# Fitting a nanobody to a bacterial tRNA-binding protein

A surface that mixes charged, polar and oily groups poses a chemical problem: a binder must cover it closely while compensating each polar group for the water it displaces. Here that surface belongs to a bacterial tRNA-binding protein, and the binder is a nanobody. All structures and shifts in binding come from computation, not experiment.

The target sequence: MTDAVQAEAKPLAEYDDFAKLDIRVGRVVEVQPFPRARNPSYKVAVDLGDLGIRWSSAQITSYAPEDLVGTSVVCICNFAPRNIAGFQSQVLILGARNMEGEVIVLSPRSDVPKGSAVF

The starting nanobody: QVQLQESGGGLVQAGGSLRLSCAASAAIFRIYNMGWYRQAPGKERAAAAAALSGGRTWAADSVKGRFTISRDNAKNTVYLQMNSLKPEDTAVYYCAATNPLATDYEYWGQGTQVTVSS

This is the structural model for those sequences.
């Protein structure tokens, strides 16, 4: 049952709450195993154009690495780096769950340059 | 406010069974992956079992075959079924929720005591 009682929406936010986030489209250039992570995870390298290559820790092992490399992902780029099992995770890759509960990464519907700002 | 609520701990004889429950808010349950951790006296907290994305599950070698994690989506609840309990399973058991895309953003329950007597 996927359509139980609808959850209430989050409280209203201000535009400045959105505008503070540095959200960009990046291109996945490398996917490595992360055996020290508590749950099955990858270390994912994302080319963000002018920001250079930034790394993320993500529990997206339902993807084969070859299905991620070369694809675009949407990242939040301006959180402080996070230490996850000794790894510095620099960007947050955005996703949503499909009907099976898998995490699906977000991507533009059409190609955009790596490093493009999301608005 | 309480984001995760464990229940079902207690005293049980070796060889017995218990079922732990962890109720979560709908917002947490929808996004986060849920798991169970335990901390025995004098030991560090260690992962026991996890409910992963896509309906997959994981259990530590020390409890594999004896502990099973499951979900009830209608109740926003995960369970830990613990069978064939041993005295070394005595610990405080914690429910935890981890964002699969931001794993340092996690919630922890208060813990529930499980005591297995000889």
């Amino acid at each position: 049952m996927t359509d139980a009682v609808q959850a209430e929406a989050k409280p209203l936010a201000e535009y400045d709450d959105f505008a503070k986030l540095d959200i960009r489209v990046g291109r996945v250039v490398e996917v490595q195993p992360f055996p020290r992570a508590r749950n099955p995870s990858y270390k994912v390298a994302v080319d963000l154009g002018d920001l250079g290559i930034r790394w993320s820790s993500a529990q997206i092992t339902s993807y084969a690495p070859e299905d991620l490399v070369g694809t675009s992902v949407v990242c939040i780029c301006n959180f402080a780096p996070r230490n996850i099992a000794g790894f510095q995770s620099q960007v947050l890759i955005l996703g949503a769950r499909n009907m099976e509960g898998e995490v699906i990464v977000l991507s533009p519907r059409s190609d955009v340059p790596k490093g493009s700002a999301v608005f | 406010q309480v984001q995760l609520q464990e229940s079902g701990g207690g005293l049980v004889q070796a060889g017995g069974s218990l079922r732990l429950s962890c109720a979560a808010s709908a917002a947490i349950f929808r996004i986060y992956n849920m798991g169970w951790y335990r901390q025995a006296p004098g030991k560090e907290r260690a992962a026991a079992a996890a409910a992963l994305s896509g309906g997959r599950t994981w259990a530590a070698d020390s409890v594999k075959g004896r502990f099973t994690i499951s979900r009830d989506n209608a109740k926003n609840t995960v369970y830990l079924q613990m069978n064939s309990l041993k005295p070394e399973d005595t610990a405080v058991y914690y429910c935890a929720a981890t964002n699969p895309l931001a794993t340092d953003y996690e919630y922890w329950g208060q813990g529930t005591q499980v005591t297995v007597s000889s």

Numbering runs sequentially along each chain, not by an antibody scheme. Residues belong to the nanobody unless marked as the target's, and CDR1, CDR2 and CDR3 are its binding loops. Each variant is built from and compared with the parent sequence, the best design so far.

## 1. Gly54Asp/Arg56Ile/Tyr105Phe

In CDR2, Gly54 shares a backbone hydrogen bond with target Gly101, and Arg56 forms a salt bridge with target Glu102. In CDR3, Tyr105 grazes target Phe79 and Arg82. What is your call on these changes: keep, cut or indifferent?

Cut, since predicted binding worsens sharply and no reliable pose emerges. Removing a positive charge and adding a negative one near target Glu102 may turn attraction into repulsion.

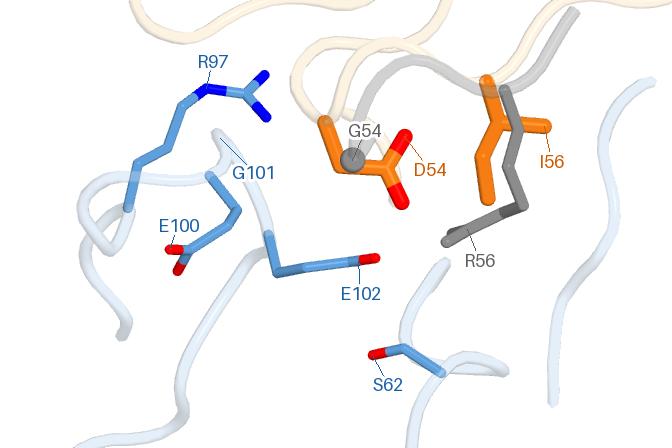
Gly54Asp/Arg56Ile is laid onto the parent's pose, with old side chains gray, new ones orange, and target residues, including Gly101 and Glu102, blue. Here and below, any dashes link polar atoms that lie close in one sampled model; the text follows the consensus of the predictions, so the two can differ.

## 2. Gly54Ile/Gly55Tyr/Pro100Ile

Gly54 bonds to target Gly101, and Gly55 brushes target Glu100. Pro100 in CDR3 rests against target Gln59 and Val103, bonding to the glutamine's backbone. Imagine all three enlarged: how would affinity compare?

Predicted affinity is far lower, and the nanobody's placement becomes uncertain. Glycine permits unusual backbone angles and proline restricts them, so replacing both kinds may reshape the loops.

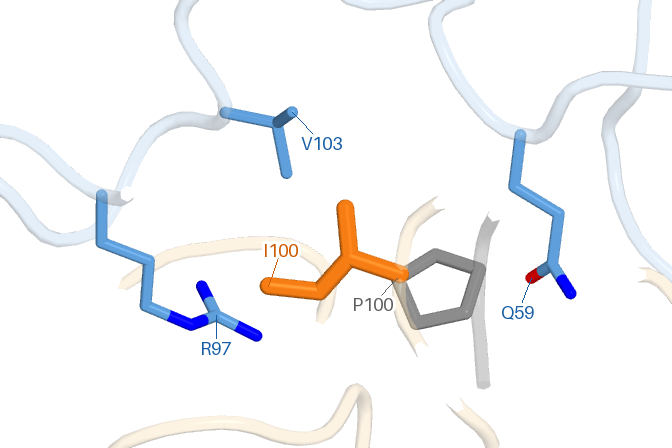
Pro100Ile appears with target Gln59, Arg97 and Val103.

## 3. Tyr32Pro/Gly54Leu/Tyr105Thr

Tyr32 in CDR1 only skims target Arg97, as Tyr105 does target Phe79 and Arg82, while Gly54 bonds to target Gly101. Would these changes tighten or loosen the grip?

They loosen the modelled grip greatly, leaving no trustworthy pose. Every losing variant so far replaces Gly54, which casts suspicion on that change, although proline could also distort CDR1.

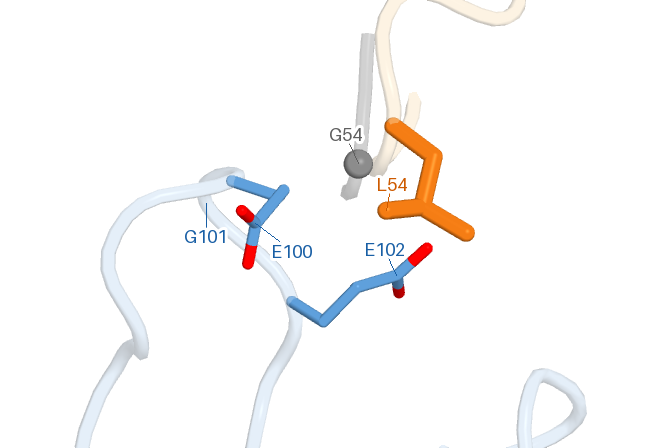
Gly54Leu is overlaid on the parent's pose beside target Glu100, Gly101 and Glu102.

## 4. Asn33Phe/Gly55Leu/Thr98Asp

Asn33 in CDR1 hydrogen-bonds to target Gln59 and Arg97. Gly55 lightly touches target Glu100, and Thr98 in CDR3 just reaches target Gln59. Which word fits this variant's binding, stronger or weaker?

Much weaker, the prediction says, with no dependable structure. Phenylalanine cannot reproduce the hydrogen bonds of asparagine's amide, a plausible cost, though the other changes may contribute.

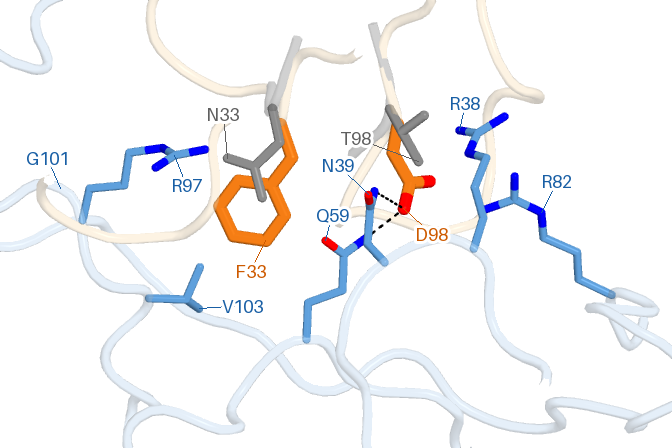
Asn33Phe/Thr98Asp is shown with target Asn39, Gln59 and Arg97.

## 5. Leu101Phe/Ala102Ile/Thr103Tyr

Along CDR3, Leu101 nestles against target Leu94, Gly95 and Val103, Ala102 meets target Leu92, and Thr103 leans on target Gln59. Should you expect larger side chains to leave binding intact or change it?

They change predicted binding much for the worse, and no clear pose remains. Extra hydrophobic surface helps only where it fits, and three adjacent enlargements probably crowd this patch.

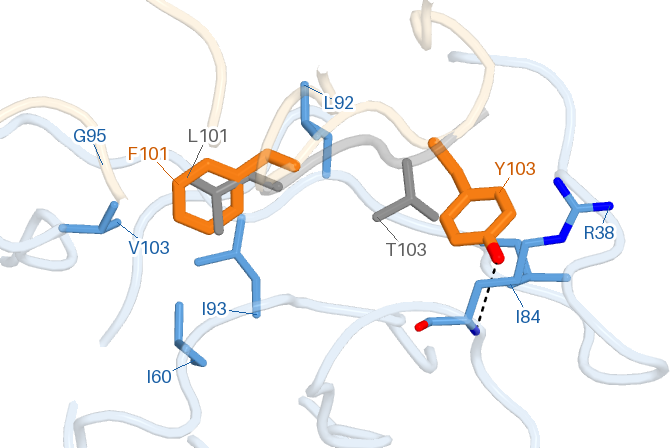
Leu101Phe/Thr103Tyr appears among target Ile84, Leu92, Gly95 and Val103.

## 6. Asn33Ser/Arg56Phe/Thr98Val

Asn33 bonds to target Gln59 and Arg97, Arg56 pairs with target Glu102, and Thr98 grazes target Gln59. Would you keep these changes, cut them or shrug?

Cut them: computed binding falls steeply, without a credible pose. Serine has less reach than asparagine, and the other new side chains are nonpolar, so the target's polar groups may lose their partners.

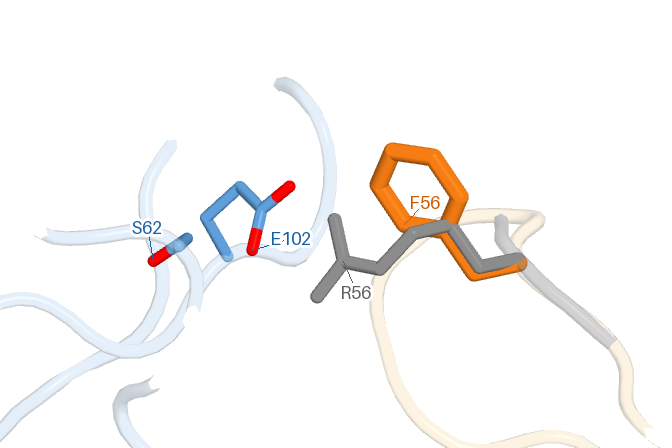
Arg56Phe is laid onto the parent's pose near target Ser62 and Glu102.

## 7. Asp104His/Tyr105Leu/Glu106Trp

In CDR3, Asp104 and Glu106 form salt bridges with target Arg82 and Arg38 respectively, while Tyr105 skims target Phe79 and Arg82. Picture a nanobody differing only by these changes: how does its affinity compare?

Predicted affinity is lower. His104 lies against target Arg82 and Ile84, Trp106 lies against target Arg38, and Leu105 finds no lasting partner. Both salt bridges vanish, and framework Tyr37 loses its hold on target Arg38. The new packing, even with a hydrogen bond from Thr103 to target Ser57, apparently fails to repay those losses.

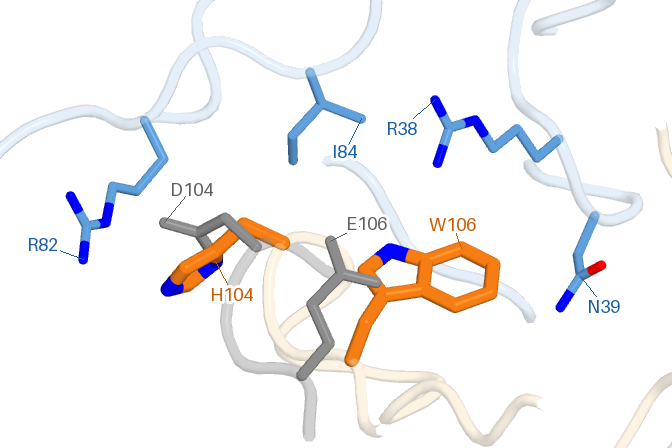
Asp104His/Glu106Trp is drawn with target Arg38, Arg82 and Ile84.

## 8. Ile31Val/Ser53Arg/Pro100Arg

Ser53 in CDR2 and the backbone of Ile31 in CDR1 both hydrogen-bond to target Arg97. Pro100 sits against target Gln59 and Val103. Does this variant grip more tightly or more loosely?

Far more loosely, by prediction, and its position is unresolved. Two added arginines near target Arg97 could bring both crowding and charge repulsion.

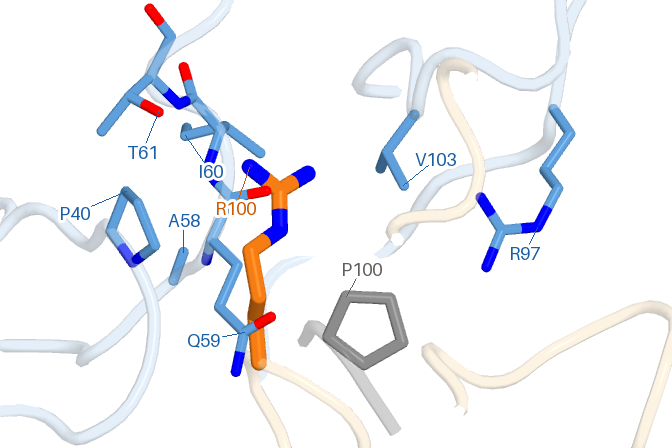
Pro100Arg is overlaid on the parent's pose with target Gln59, Arg97 and Val103.

## 9. Tyr32Phe/Trp58Tyr/Ala102Asp

Tyr32 brushes target Arg97, Trp58 in CDR2 has no consistent partner, and Ala102 rests on target Leu92. Is binding stronger or weaker after these changes?

It is predicted to be much weaker, with no convincing pose. Placing aspartate's charge beside an oily leucine may be costly, although the two aromatic swaps cannot be cleared of blame.

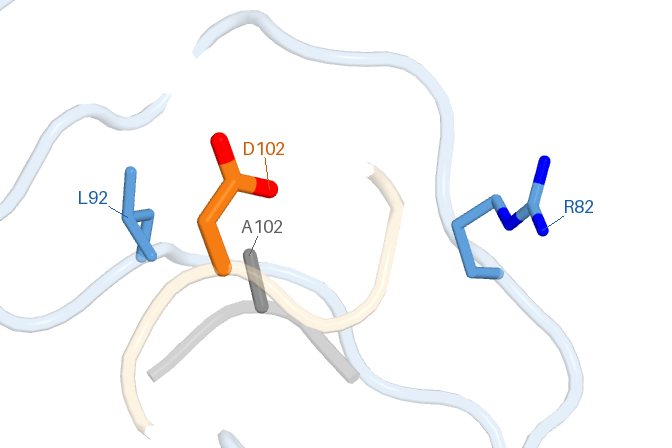
Ala102Asp appears beside target Arg82 and Leu92.

## 10. Tyr32Gln/Thr98Leu/Tyr105Ile

These residues touch the target lightly: Tyr32 at target Arg97, Thr98 at target Gln59, and Tyr105 at target Phe79 and Arg82. Do you expect binding to hold steady or shift?

Predicted binding shifts for the better, and this variant becomes the parent sequence. Gln32 still grazes target Arg97, Leu98 skims target Asn39 and Gln59, and Ile105 has no stable contact, so the new side chains explain little directly.

Elsewhere, Trp58 now meets target Arg38, and Thr103 bonds to target Ser57 and rests on target Ala58, while Ala102 and Asp104 lose some packing. The loops may be settling differently, but no single change can claim the credit.

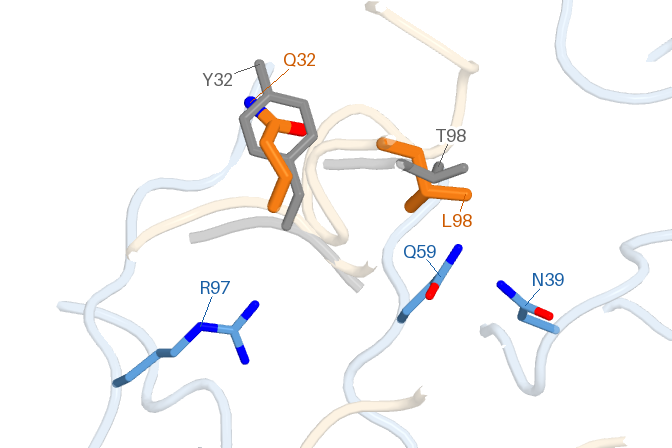
Tyr32Gln/Thr98Leu is shown with target Asn39, Gln59 and Arg97.

## 11. Ala50Asn/Leu98Asn/Leu101Phe

Ala50 in CDR2 just reaches target Asn39, Leu98 skims target Asn39 and Gln59, and Leu101 fits against target Leu94, Gly95 and Val103. Is this one to keep, to cut or to call even?

Cut it, because modelled binding drops heavily and the pose is unreliable. Leu101Phe also features in variant 5, suggesting that a rigid ring suits this spot poorly.

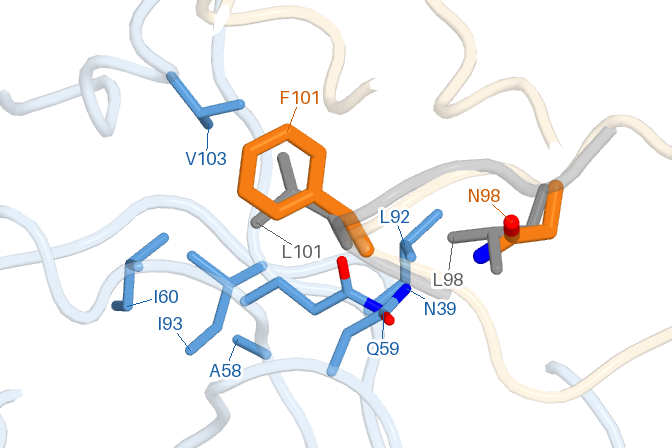
Leu98Asn/Leu101Phe is laid onto the parent's pose near target Asn39, Gln59 and Val103.

## 12. Arg30Gln/Gly54Leu/Asp104Ala

The backbones of Arg30 in CDR1 and Gly54 bond to target Arg97 and Gly101 respectively. Asp104 pairs with target Arg82 and touches target Ile84. Suppose only these three change: where does affinity land?

Far below the parent's, in the prediction. Gln30 reaches target Val5, Gln6 and Ala7, and Leu54 moves its backbone bond to target Glu100. Ala104 cannot keep the salt bridge, and Ser53 loses its bond to target Arg97. A displaced CDR2 and the missing charge may outweigh the new contacts.

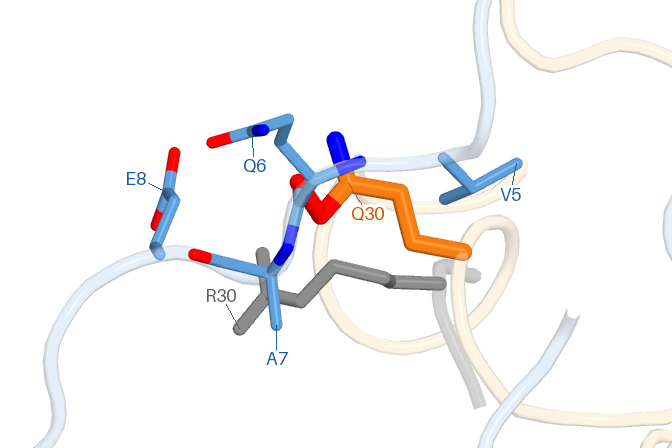
Arg30Gln appears with target Val5, Gln6, Ala7 and Glu8.

## 13. Asn33Trp/Ser53Arg/Gly55Asn

Asn33 and Ser53 both hydrogen-bond to target Arg97, and Gly55 grazes target Glu100. Would the hold on the target tighten or slacken?

The computed hold slackens greatly, and no settled pose appears. Two small polar partners of target Arg97 become bulky, one also positive, which likely disrupts the bonding around it.

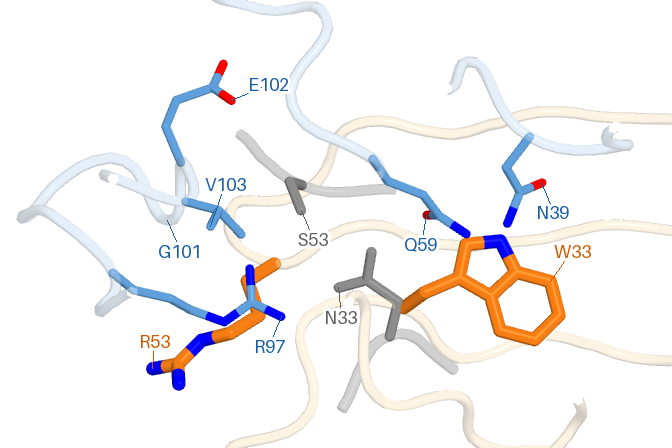
Asn33Trp/Ser53Arg is overlaid on the parent's pose with target Gln59, Arg97 and Glu102.

## 14. Arg30Thr/Leu101Tyr/Thr103Met

Arg30 bonds through its backbone to target Arg97, and Leu101 covers target Leu94, Gly95 and Val103. Thr103 bonds to target Ser57 and lies along target Ala58 and Gln59. Which would you pick, stronger or weaker?

Predicted binding is far weaker, with the placement in doubt. Methionine lacks threonine's hydroxyl, and an aromatic ring at position 101 may again be too large.

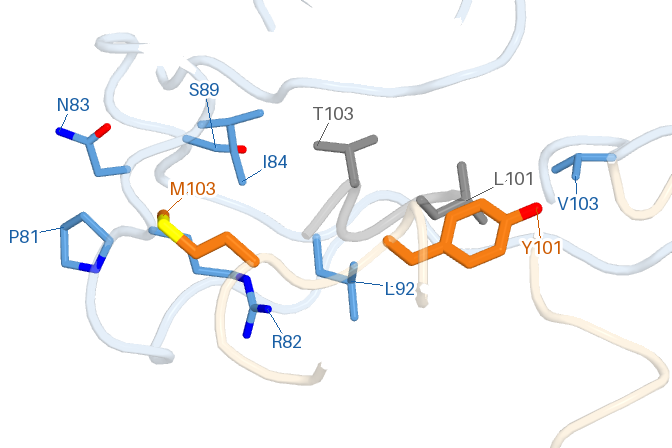
Leu101Tyr/Thr103Met is laid onto the parent's pose among target Arg82, Ile84, Leu92 and Val103.

## 15. Leu98Glu/Thr103Asn/Glu106Gly

Leu98 brushes target Asn39 and Gln59, Thr103 bonds to target Ser57 beside target Ala58 and Gln59, and Glu106 now lacks a regular partner. Should these changes leave binding as it is or alter it?

They alter predicted binding for the better, and all three pass into the parent sequence. Glu98 hydrogen-bonds to target Asn39 and Gln59. Asn103 bonds to target Ser41, Ser57 and Gln59 and touches target Ile84, while Gly106 stays unengaged. Trp58 also gains a bond to target Asn39, and Leu101 reaches target Ile93.

Glutamate accepts hydrogen bonds, and asparagine both donates and accepts them, so together they plausibly complement this patch of amides and hydroxyls. Their separate contributions remain unknown.

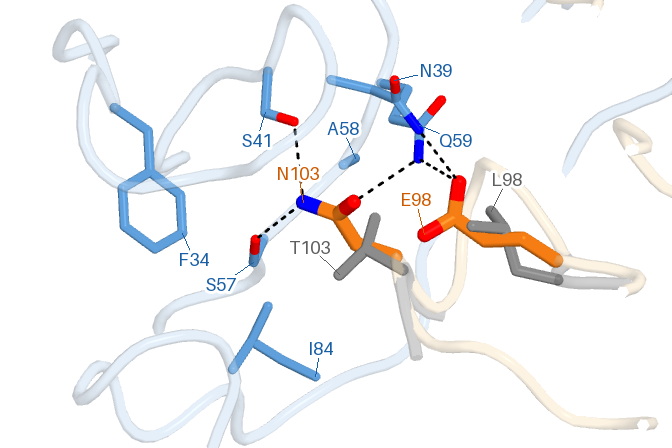
Leu98Glu/Thr103Asn is drawn with target Asn39, Ser41, Ser57 and Gln59.

## 16. Ala26Arg/Ser53Asp/Asp104Ser

Ala26 in CDR1 skims target Glu8, Ser53 bonds to target Arg97, and Asp104 rests on target Ile84. What is your verdict: keep, cut or no difference?

Cut, as predicted binding is much worse. Asp53 does form a salt bridge with target Arg97, but Arg26 and Ser104 make only glancing contacts. The bonds from Gly54 to target Gly101 and from Trp58 to target Asn39 disappear, so the new charge pair may come at the expense of CDR2's fit.

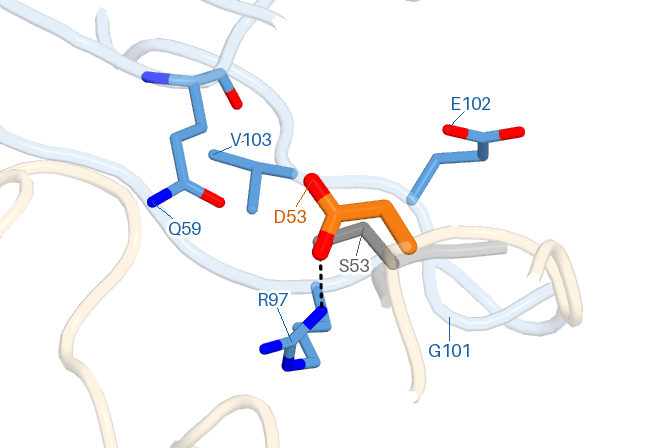
Ser53Asp appears with target Arg97, Gly101 and Glu102.

## 17. Trp58Tyr/Glu98Thr/Asn103Ser

Trp58 bonds to target Asn39, Glu98 to target Asn39 and Gln59, and Asn103 to target Ser41, Ser57 and Gln59. Imagine a hydroxyl-bearing side chain at each position: how would affinity compare?

Modelled affinity is much lower, and the pose is no longer secure. All three replacements can hydrogen-bond, which suggests that reach and geometry matter as well as polarity.

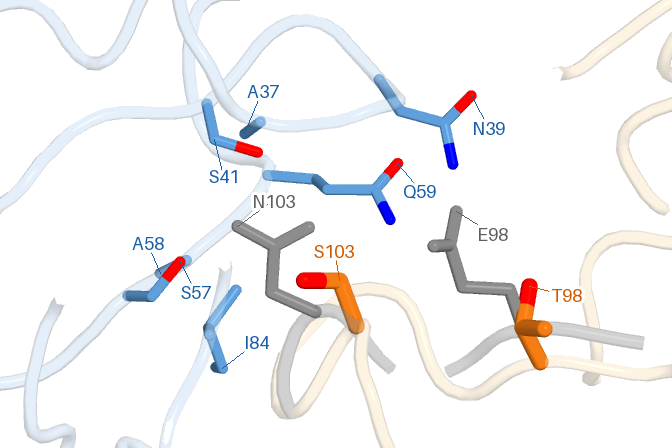
Glu98Thr/Asn103Ser is shown with target Asn39, Ser41, Ser57 and Gln59.

## 18. Ile31Tyr/Ala50Lys/Pro100Leu

Ile31 bonds through its backbone to target Arg97, Ala50 grazes target Asn39, and Pro100 holds target Gln59 and Val103. Would these changes firm up the grip or loosen it?

They loosen the predicted grip severely, leaving no pose to rely on. As in variants 2 and 8, losing proline may unsettle CDR3, though added bulk elsewhere could also matter.

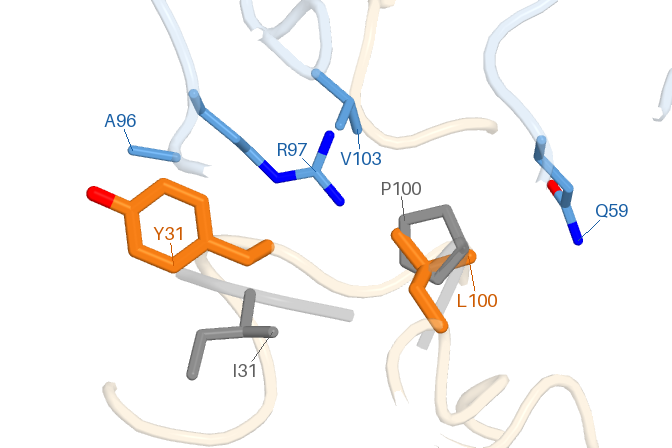
Ile31Tyr/Pro100Leu is overlaid on the parent's pose near target Gln59, Arg97 and Val103.

## What the target asks of a binder

The best design is variant 15, which carries Tyr32Gln/Thr98Glu/Thr103Asn/Tyr105Ile/Glu106Gly relative to the start. It is predicted to bind far better than the starting nanobody, with a confidently modelled interface.

Its sequence: QVQLQESGGGLVQAGGSLRLSCAASAAIFRIQNMGWYRQAPGKERAAAAAALSGGRTWAADSVKGRFTISRDNAKNTVYLQMNSLKPEDTAVYYCAAENPLANDIGYWGQGTQVTVSS

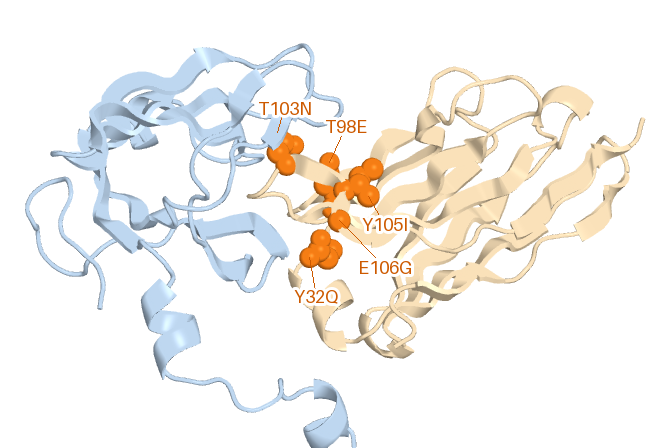
The final complex shows the target in pale blue and the nanobody in pale orange, with side chains that differ from the start as orange spheres.

The predictions favor a CDR3 that combines well-placed polar groups with modest hydrophobic bulk. Glutamate at 98 and asparagine at 103 serve the patch formed by target Asn39, Ser41, Ser57 and Gln59, helped by Trp58 from CDR2. Pro100 supplies a backbone bond to target Gln59, and Leu101 covers target Ile93, Leu94, Gly95 and Val103.

Around target Arg97, they favor small, neutral, polar side chains at 33 and 53, alongside backbone bonds from 30 and 31. Glycine at 54 and a positive charge at 56 complement target Gly101 and Glu102.

Because every change comes in a group, the cautions are inferences. The predictions disfavor aromatic rings at 33 or 101, charge at 53 or 102, bulky side chains at 103, and replacing Gly54, Pro100 or Asp104. They also suggest weighing any new contact, even a salt bridge, against the contacts that disappear with it.